# Fitting an antibody to a Cellulomonas helix-turn-helix protein

A glutamate projects from a helix of the target, its negative charge right beside a tyrosine ring. The target is a helix-turn-helix domain-containing protein from Cellulomonas, and the binder is an antibody Fv. Every structure and binding outcome here is computed, not measured.

Target sequence: MNHYASPAGGDKSPQPLISGLEPLLSIETLAEYVGVPVVTIYRWRTEGKGPCATRIGRHLKFALSDVQAWLGTVREAAPGVERAGE

Starting antibody: VH: QVQLVESGAEVKKPGSSVKVSCKASGGTFSSSSISWVRQAPGQGPEWMGGIILIINAPKYAPKFQGRVTITADDFAGTVYMELSSLRSEDTAMYYCAKRLKGRSGFAFGVWGKGTTVTVSS VL: QSVLTQPPSVSAAPGQKVTISCSGSSSNIGYFPVSWYQQLPGTAPKLLIYDDSERPSGIPDRFSGSKSGTSATLGITGLQTGDEADYYCGTRDRRFGGADVFGGGTKLTVL

Numbering runs sequentially along each chain. Initially, that glutamate, target Glu32, forms a salt bridge with heavy-chain Arg99 and a hydrogen bond with heavy-chain Ser33. Heavy-chain Ile52, Ile55 and Ala57 surround target Tyr33, while light-chain Tyr31 and Phe32 meet target Pro37. Each round modifies the parent, the best design so far.

## Round 1: heavy-chain Ile54Ala + light-chain Tyr31Asp + Arg94Glu

Is the Ile54Ala+Tyr31Asp+Arg94Glu variant worse at binding than the parent?

Result: Yes, it is predicted to be far worse. In the parent, Ile54 rests on target Pro23 and Tyr31 on target Pro37, while Arg94 has no consistent partner. The variant cannot be placed reliably, perhaps because both prolines lose nonpolar cover.

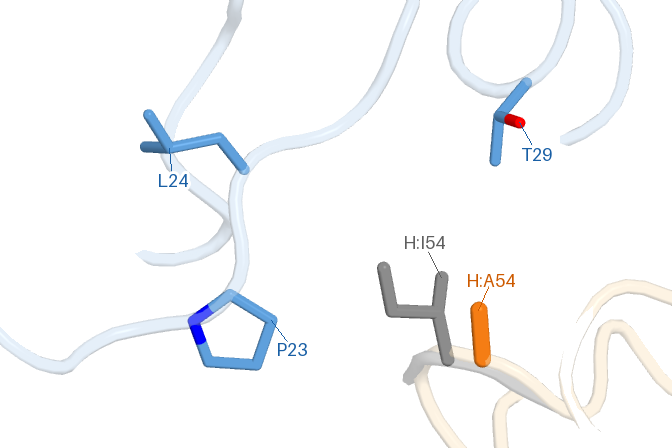
Heavy-chain Ile54Ala near target Pro23, with the old side chain gray, the new one orange and target residues blue. Here and below, any dashes link polar atoms that lie close in one sampled model; only those that persist from model to model count as bonds in the text.

## Round 2: heavy-chain Ile52Val + light-chain Tyr31Ile

How does Ile52Val+Tyr31Ile change affinity?

Result: Predicted affinity falls sharply. Valine shortens the side chain lying against target Glu32 and Tyr33, and isoleucine removes a ring from target Pro37. No dependable pose emerges, suggesting that hydrophobicity alone is insufficient.

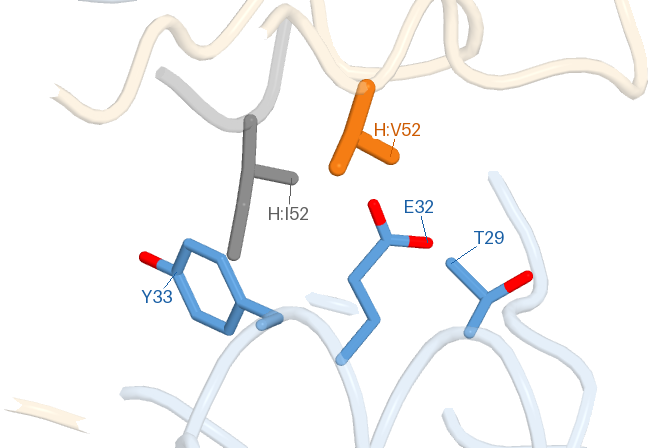
Heavy-chain Ile52Val beside target Glu32 and Tyr33.

## Round 3: heavy-chain Ser33Lys + Ile52Tyr + Gly102Asn

Is Ser33Lys+Ile52Tyr+Gly102Asn an upgrade for binding?

Result: No, it is a large predicted downgrade. Ser33 and Ile52 both meet target Glu32, while Gly102 grazes target Glu28. Larger replacements may crowd the helix, though their placement is uncertain.

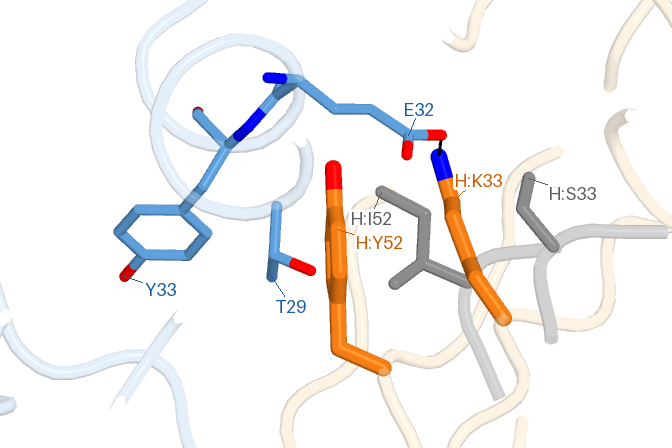
Heavy-chain Ile52Tyr and Ser33Lys near target Glu32 and Tyr33.

## Round 4: heavy-chain Arg103Gly + light-chain Tyr31Trp

Does Arg103Gly+Tyr31Trp bind worse than the parent?

Result: Yes, modelled binding is worse. Position 103 still brushes target Glu28, and tryptophan takes tyrosine's place on target Pro37, so the contacts leave the decline unexplained.

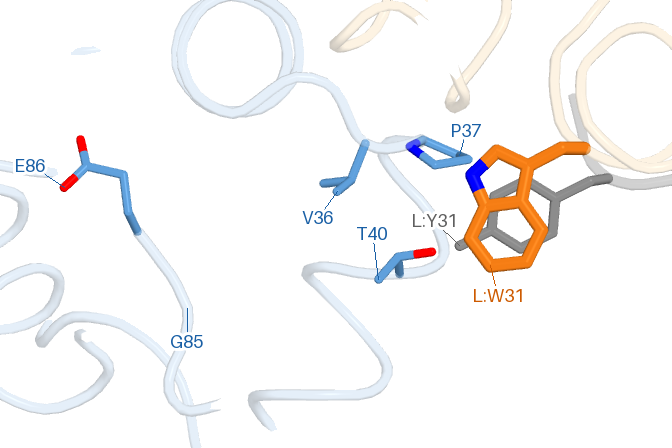
Light-chain Tyr31Trp beside target Pro37 and Thr40.

## Round 5: heavy-chain Ile55Gln + Arg99Glu

What does Ile55Gln+Arg99Glu do to affinity?

Result: It is expected to lower it greatly. Glutamine brings polarity to a hydrophobic contact with target Tyr33 and Leu64, and glutamate reverses the charge facing target Glu32. Either could explain why no convincing complex is found.

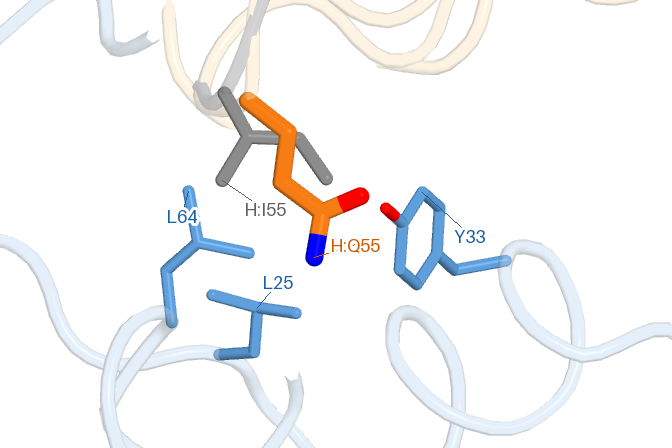
Heavy-chain Ile55Gln, overlaid on the parent's pose, near target Tyr33 and Leu64.

## Round 6: heavy-chain Arg99Asn + light-chain Arg94Leu

Does Arg99Asn+Arg94Leu improve on the parent?

Result: No, computed binding is far worse. The pose becomes uncertain. Since Arg94 has no steady contact, losing Arg99's salt bridge to target Glu32 is the likelier cause.

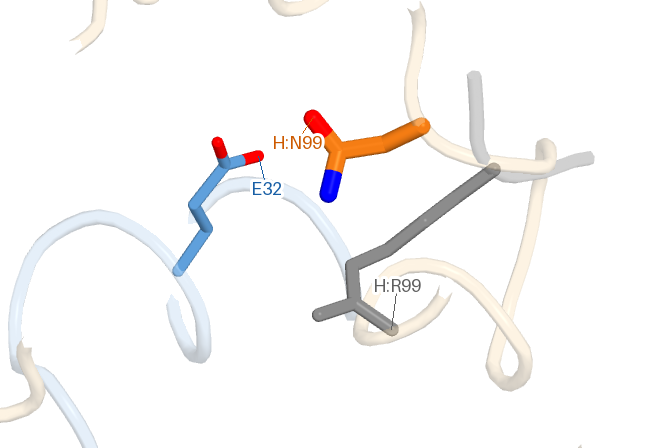
Heavy-chain Arg99Asn near target Glu32.

## Round 7: heavy-chain Ile52Val + Ile54Phe + Ser104Asn

Is Ile52Val+Ile54Phe+Ser104Asn a poorer binder than the parent?

Result: Yes, much poorer in the prediction. The parent's isoleucines cover target Pro23, Glu32 and Tyr33, while Ser104 skims target Glu28 and Val38. The variant finds no trustworthy position, possibly because its reshaped hydrophobic surface fits badly.

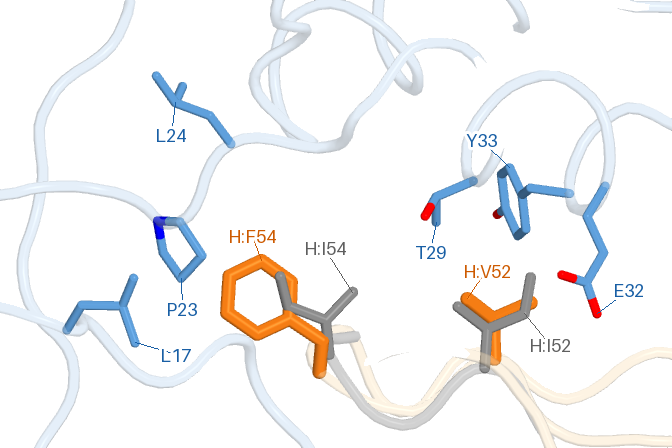
Heavy-chain Ile54Phe and Ile52Val near target Pro23, Glu32 and Tyr33.

## Round 8: heavy-chain Ser33His + Arg99Glu

How does Ser33His+Arg99Glu affect affinity?

Result: Modelled affinity drops steeply. Both heavy-chain polar partners of target Glu32 are replaced, and no reliable pose remains. Repulsion between the glutamates plausibly contributes.

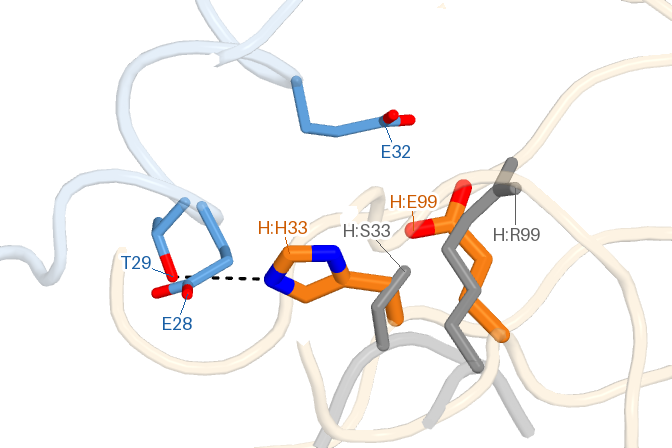
Heavy-chain Ser33His and Arg99Glu near target Thr29 and Glu32.

## Round 9: heavy-chain Ser31Asp + Arg103Lys

Is Ser31Asp+Arg103Lys an upgrade over the parent?

Result: Yes, it is a predicted upgrade, and both substitutions carry forward. Asp31 just reaches target Thr29, where serine had no steady contact. Lys103 keeps arginine's charge and glancing contact with target Glu28, and also brushes target Val38. Such faint contacts explain little.

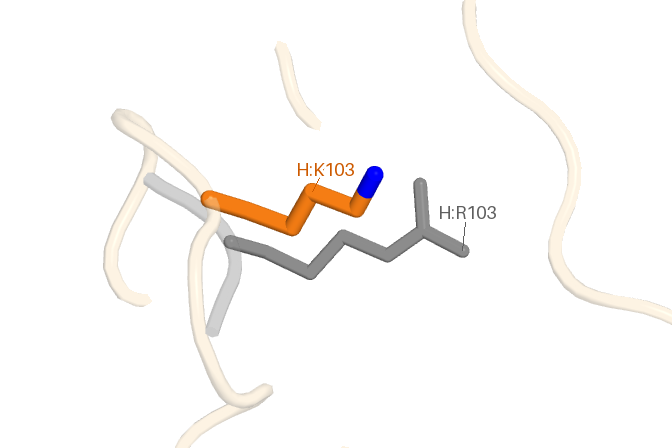
Heavy-chain Arg103Lys, with no target residue close enough to draw.

## Round 10: heavy-chain Ser30Arg + light-chain Asp100Phe

Is Ser30Arg+Asp100Phe worse at binding than the parent?

Result: No, it is predicted to be better and becomes the parent. Neither old residue engages the target steadily, nor does Phe100, and Arg30 only grazes target Ile18. The benefit may be indirect: heavy-chain Asp31 gains a hydrogen bond to target Ser26's backbone, and heavy-chain Arg99 gains one to target Thr29, although some packing against target Ala31 and Glu32 disappears.

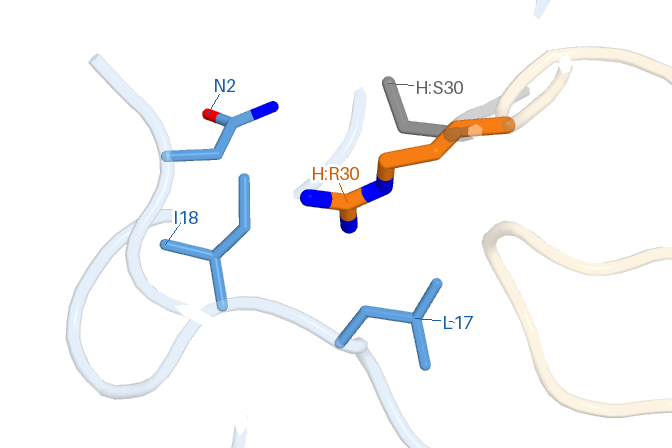
Heavy-chain Ser30Arg near target Ile18, with the old binder overlaid on the new pose.

## Round 11: heavy-chain Ser33Glu + Phe106Tyr

How does Ser33Glu+Phe106Tyr change affinity?

Result: It lowers predicted affinity. Tyr106 keeps phenylalanine's contact with target Glu32 and adds a hydrogen bond. However, Glu33 trades serine's bond to that glutamate for one to target Thr29, bringing like charges together. Heavy-chain Asp31 also loses its bonds to target Ser26 and Thr29. These costs probably outweigh the gains.

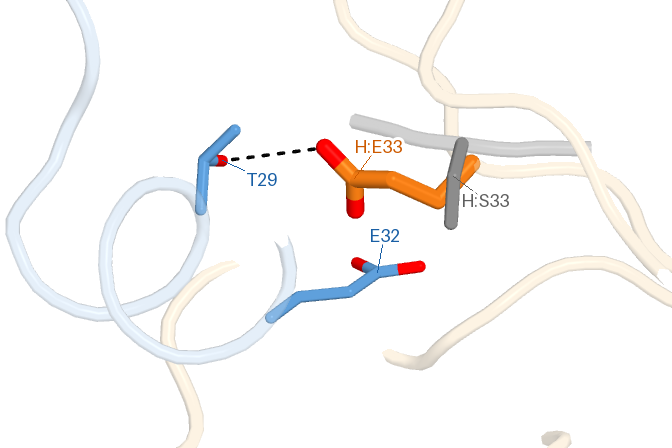
Heavy-chain Ser33Glu beside target Thr29 and Glu32.

## Round 12: heavy-chain Ile52His + light-chain Tyr31Trp

Is Ile52His+Tyr31Trp a step up for binding?

Result: No, it is a large computed step down. Trp31 stays on target Pro37, but His52 leaves isoleucine's partners, target Glu32 and Tyr33, to hydrogen-bond with target Thr29. Heavy-chain Asp31 loses its bonds to target Ser26, and heavy-chain Ile55 leaves target Leu64, suggesting that the disturbance spreads.

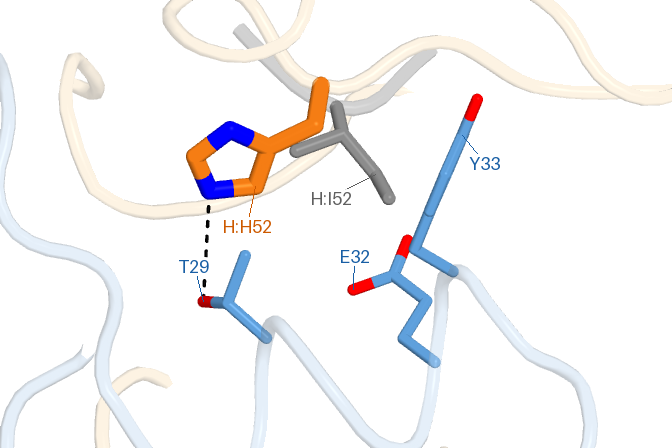
Heavy-chain Ile52His among target Thr29, Glu32 and Tyr33.

## Round 13: heavy-chain Asp31Lys + light-chain Tyr31Ala + Phe32Ile

Does Asp31Lys+Tyr31Ala+Phe32Ile bind worse than the parent?

Result: Yes, it is expected to bind far worse. Lysine cannot accept the hydrogen bonds that aspartate takes from target Ser26 and Thr29, and both rings over target Pro37 vanish. With no credible pose, these effects remain inferences.

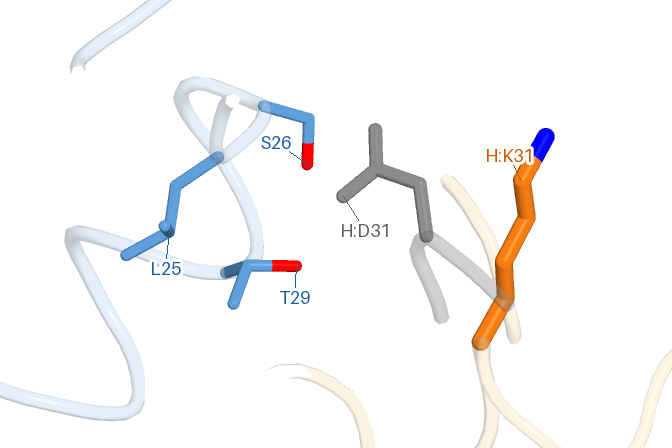
Heavy-chain Asp31Lys near target Ser26 and Thr29.

## Round 14: heavy-chain Ile52Ala + Ser104Trp + light-chain Arg92Tyr

What does Ile52Ala+Ser104Trp+Arg92Tyr do to affinity?

Result: Computed affinity falls greatly. Ala52 gives up target Glu32 and Tyr33, merely skimming Thr29. Trp104 keeps target Val38 and adds Tyr42, while Tyr92 bonds to target Glu32's side chain instead of its backbone. The pose shifts, and heavy-chain Asp31 swaps its bond to target Ser26's backbone for a salt bridge with target Lys61. The new contacts apparently cannot replace the old fit.

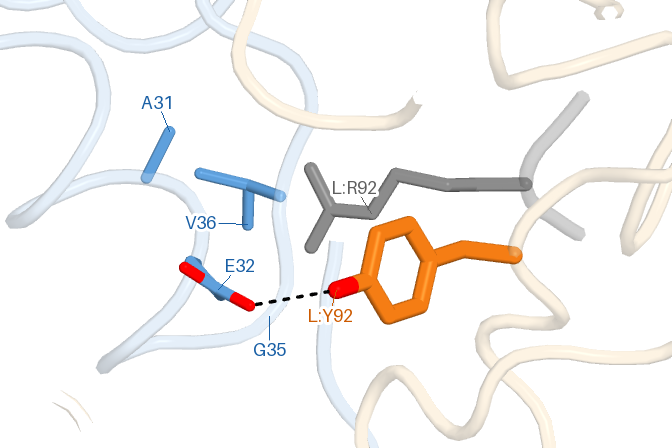
Light-chain Arg92Tyr near target Glu32 and Gly35.

## Round 15: heavy-chain Ile55Asn + Ser104Val + Phe106Glu

Is Ile55Asn+Ser104Val+Phe106Glu an upgrade?

Result: No, it is a severe predicted downgrade. In the parent, Ile55 nestles among target Leu25, Tyr33 and Leu64, Ser104 meets target Val38, and Phe106 covers target Glu32. The variant cannot be positioned with confidence, perhaps because asparagine suits the hydrophobic patch poorly and the glutamates repel.

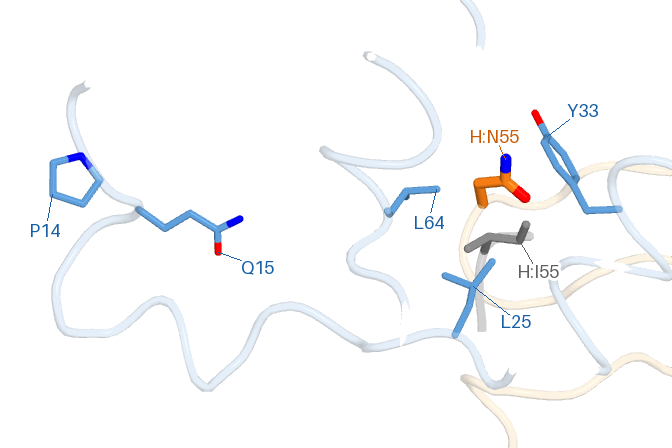
Heavy-chain Ile55Asn near target Leu25, Tyr33 and Leu64.

## Round 16: heavy-chain Leu100His + Gly102Ser + Phe106Leu

Is Leu100His+Gly102Ser+Phe106Leu worse at binding than the parent?

Result: No, modelled binding improves, and all three carry forward. Position 100 still lacks a steady partner, position 102 brushes target Val38 as well as Glu28, and Leu106 stays against target Glu32. The gain may arise elsewhere. Heavy-chain Lys101 now lies against target Glu28, heavy-chain Lys103 bonds backbone to backbone with target Val38, and light-chain Tyr31 hydrogen-bonds to target Thr40. In exchange, heavy-chain Lys59 loses its bond to target Glu32's backbone, and heavy-chain Ser104 its packing against target Val38.

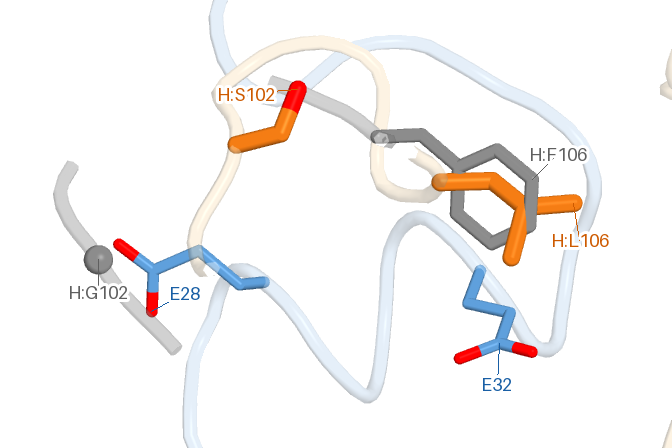
Heavy-chain Phe106Leu and Gly102Ser near target Glu28 and Glu32.

## Round 17: heavy-chain Lys59Arg + light-chain Phe32Leu

How does Lys59Arg+Phe32Leu alter affinity?

Result: It greatly lowers expected affinity. Arg59 turns lysine's faint contact into a hydrogen bond with target Tyr33's backbone. Leu32 keeps target Val36 and Pro37 but loses Gly35. A flat ring may cover this loop better, though neither substitution is tested alone.

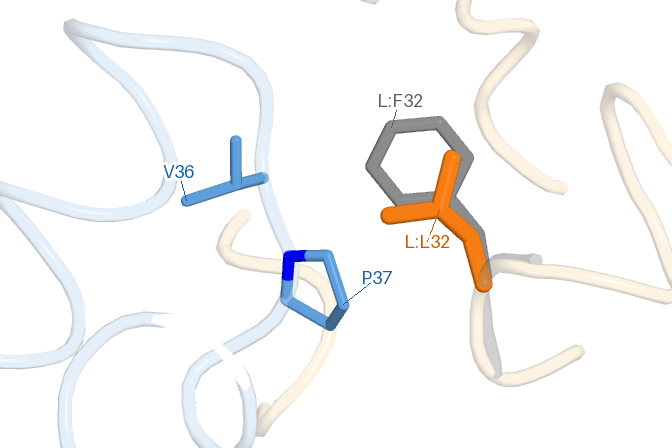
Light-chain Phe32Leu near target Val36 and Pro37, with the old binder overlaid on the new pose.

## Round 18: light-chain Ser53Asp + Arg94Glu

Is Ser53Asp+Arg94Glu an upgrade for binding?

Result: No, it is a predicted sideways move, so the parent stays. Neither position holds the target before or after, which may explain why both tolerate an acid.

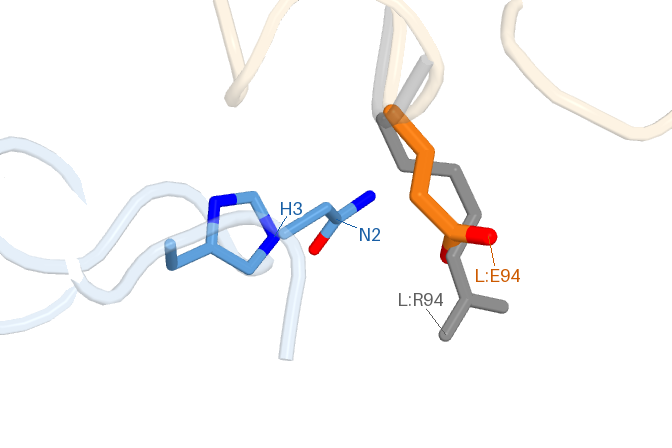
Light-chain Arg94Glu near target Asn2 and His3, with the old binder overlaid on the new pose.

## What the target wants

The best design comes from round 16 and is predicted to bind far better than the start, with a confidently modelled interface. It carries heavy-chain Ser30Arg + Ser31Asp + Leu100His + Gly102Ser + Arg103Lys + Phe106Leu and light-chain Asp100Phe.

Final antibody: VH: QVQLVESGAEVKKPGSSVKVSCKASGGTFRDSSISWVRQAPGQGPEWMGGIILIINAPKYAPKFQGRVTITADDFAGTVYMELSSLRSEDTAMYYCAKRHKSKSGLAFGVWGKGTTVTVSS VL: QSVLTQPPSVSAAPGQKVTISCSGSSSNIGYFPVSWYQQLPGTAPKLLIYDDSERPSGIPDRFSGSKSGTSATLGITGLQTGDEADYYCGTRDRRFGGAFVFGGGTKLTVL

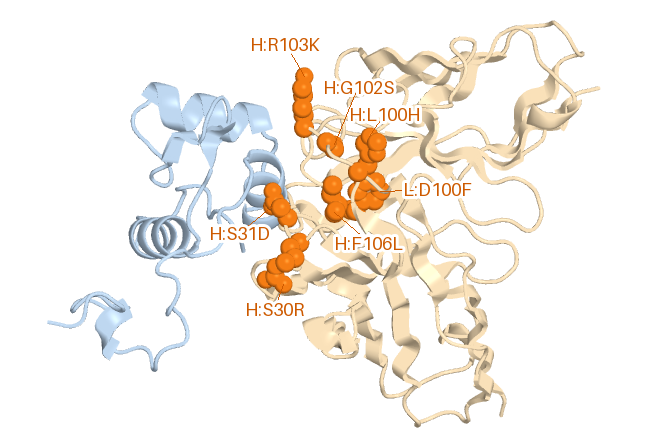
The final complex, with the target pale blue, the binder pale orange and substituted side chains as orange spheres.

Around target Glu32, the predictions favor positive heavy-chain Arg99, small polar Ser33 and nonpolar Leu106, with light-chain Arg92 bonding to the target backbone. They also favor a hydrogen-bond acceptor, heavy-chain Asp31, facing target Ser26 and Thr29.

For target Pro23, Leu25, Tyr33 and Leu64, they prefer isoleucines at heavy-chain 52, 54 and 55. Aromatic light-chain Tyr31 and Phe32 suit the target's Pro37 loop, while heavy-chain Lys101 and Lys103 extend the interface to target Glu28 and Val38.

Because substitutions always arrive in groups, individual preferences are inferred. Still, the predictions argue against putting acids beside target Glu32, reshaping those isoleucines or replacing the light-chain rings, even when the variant gains a hydrogen bond.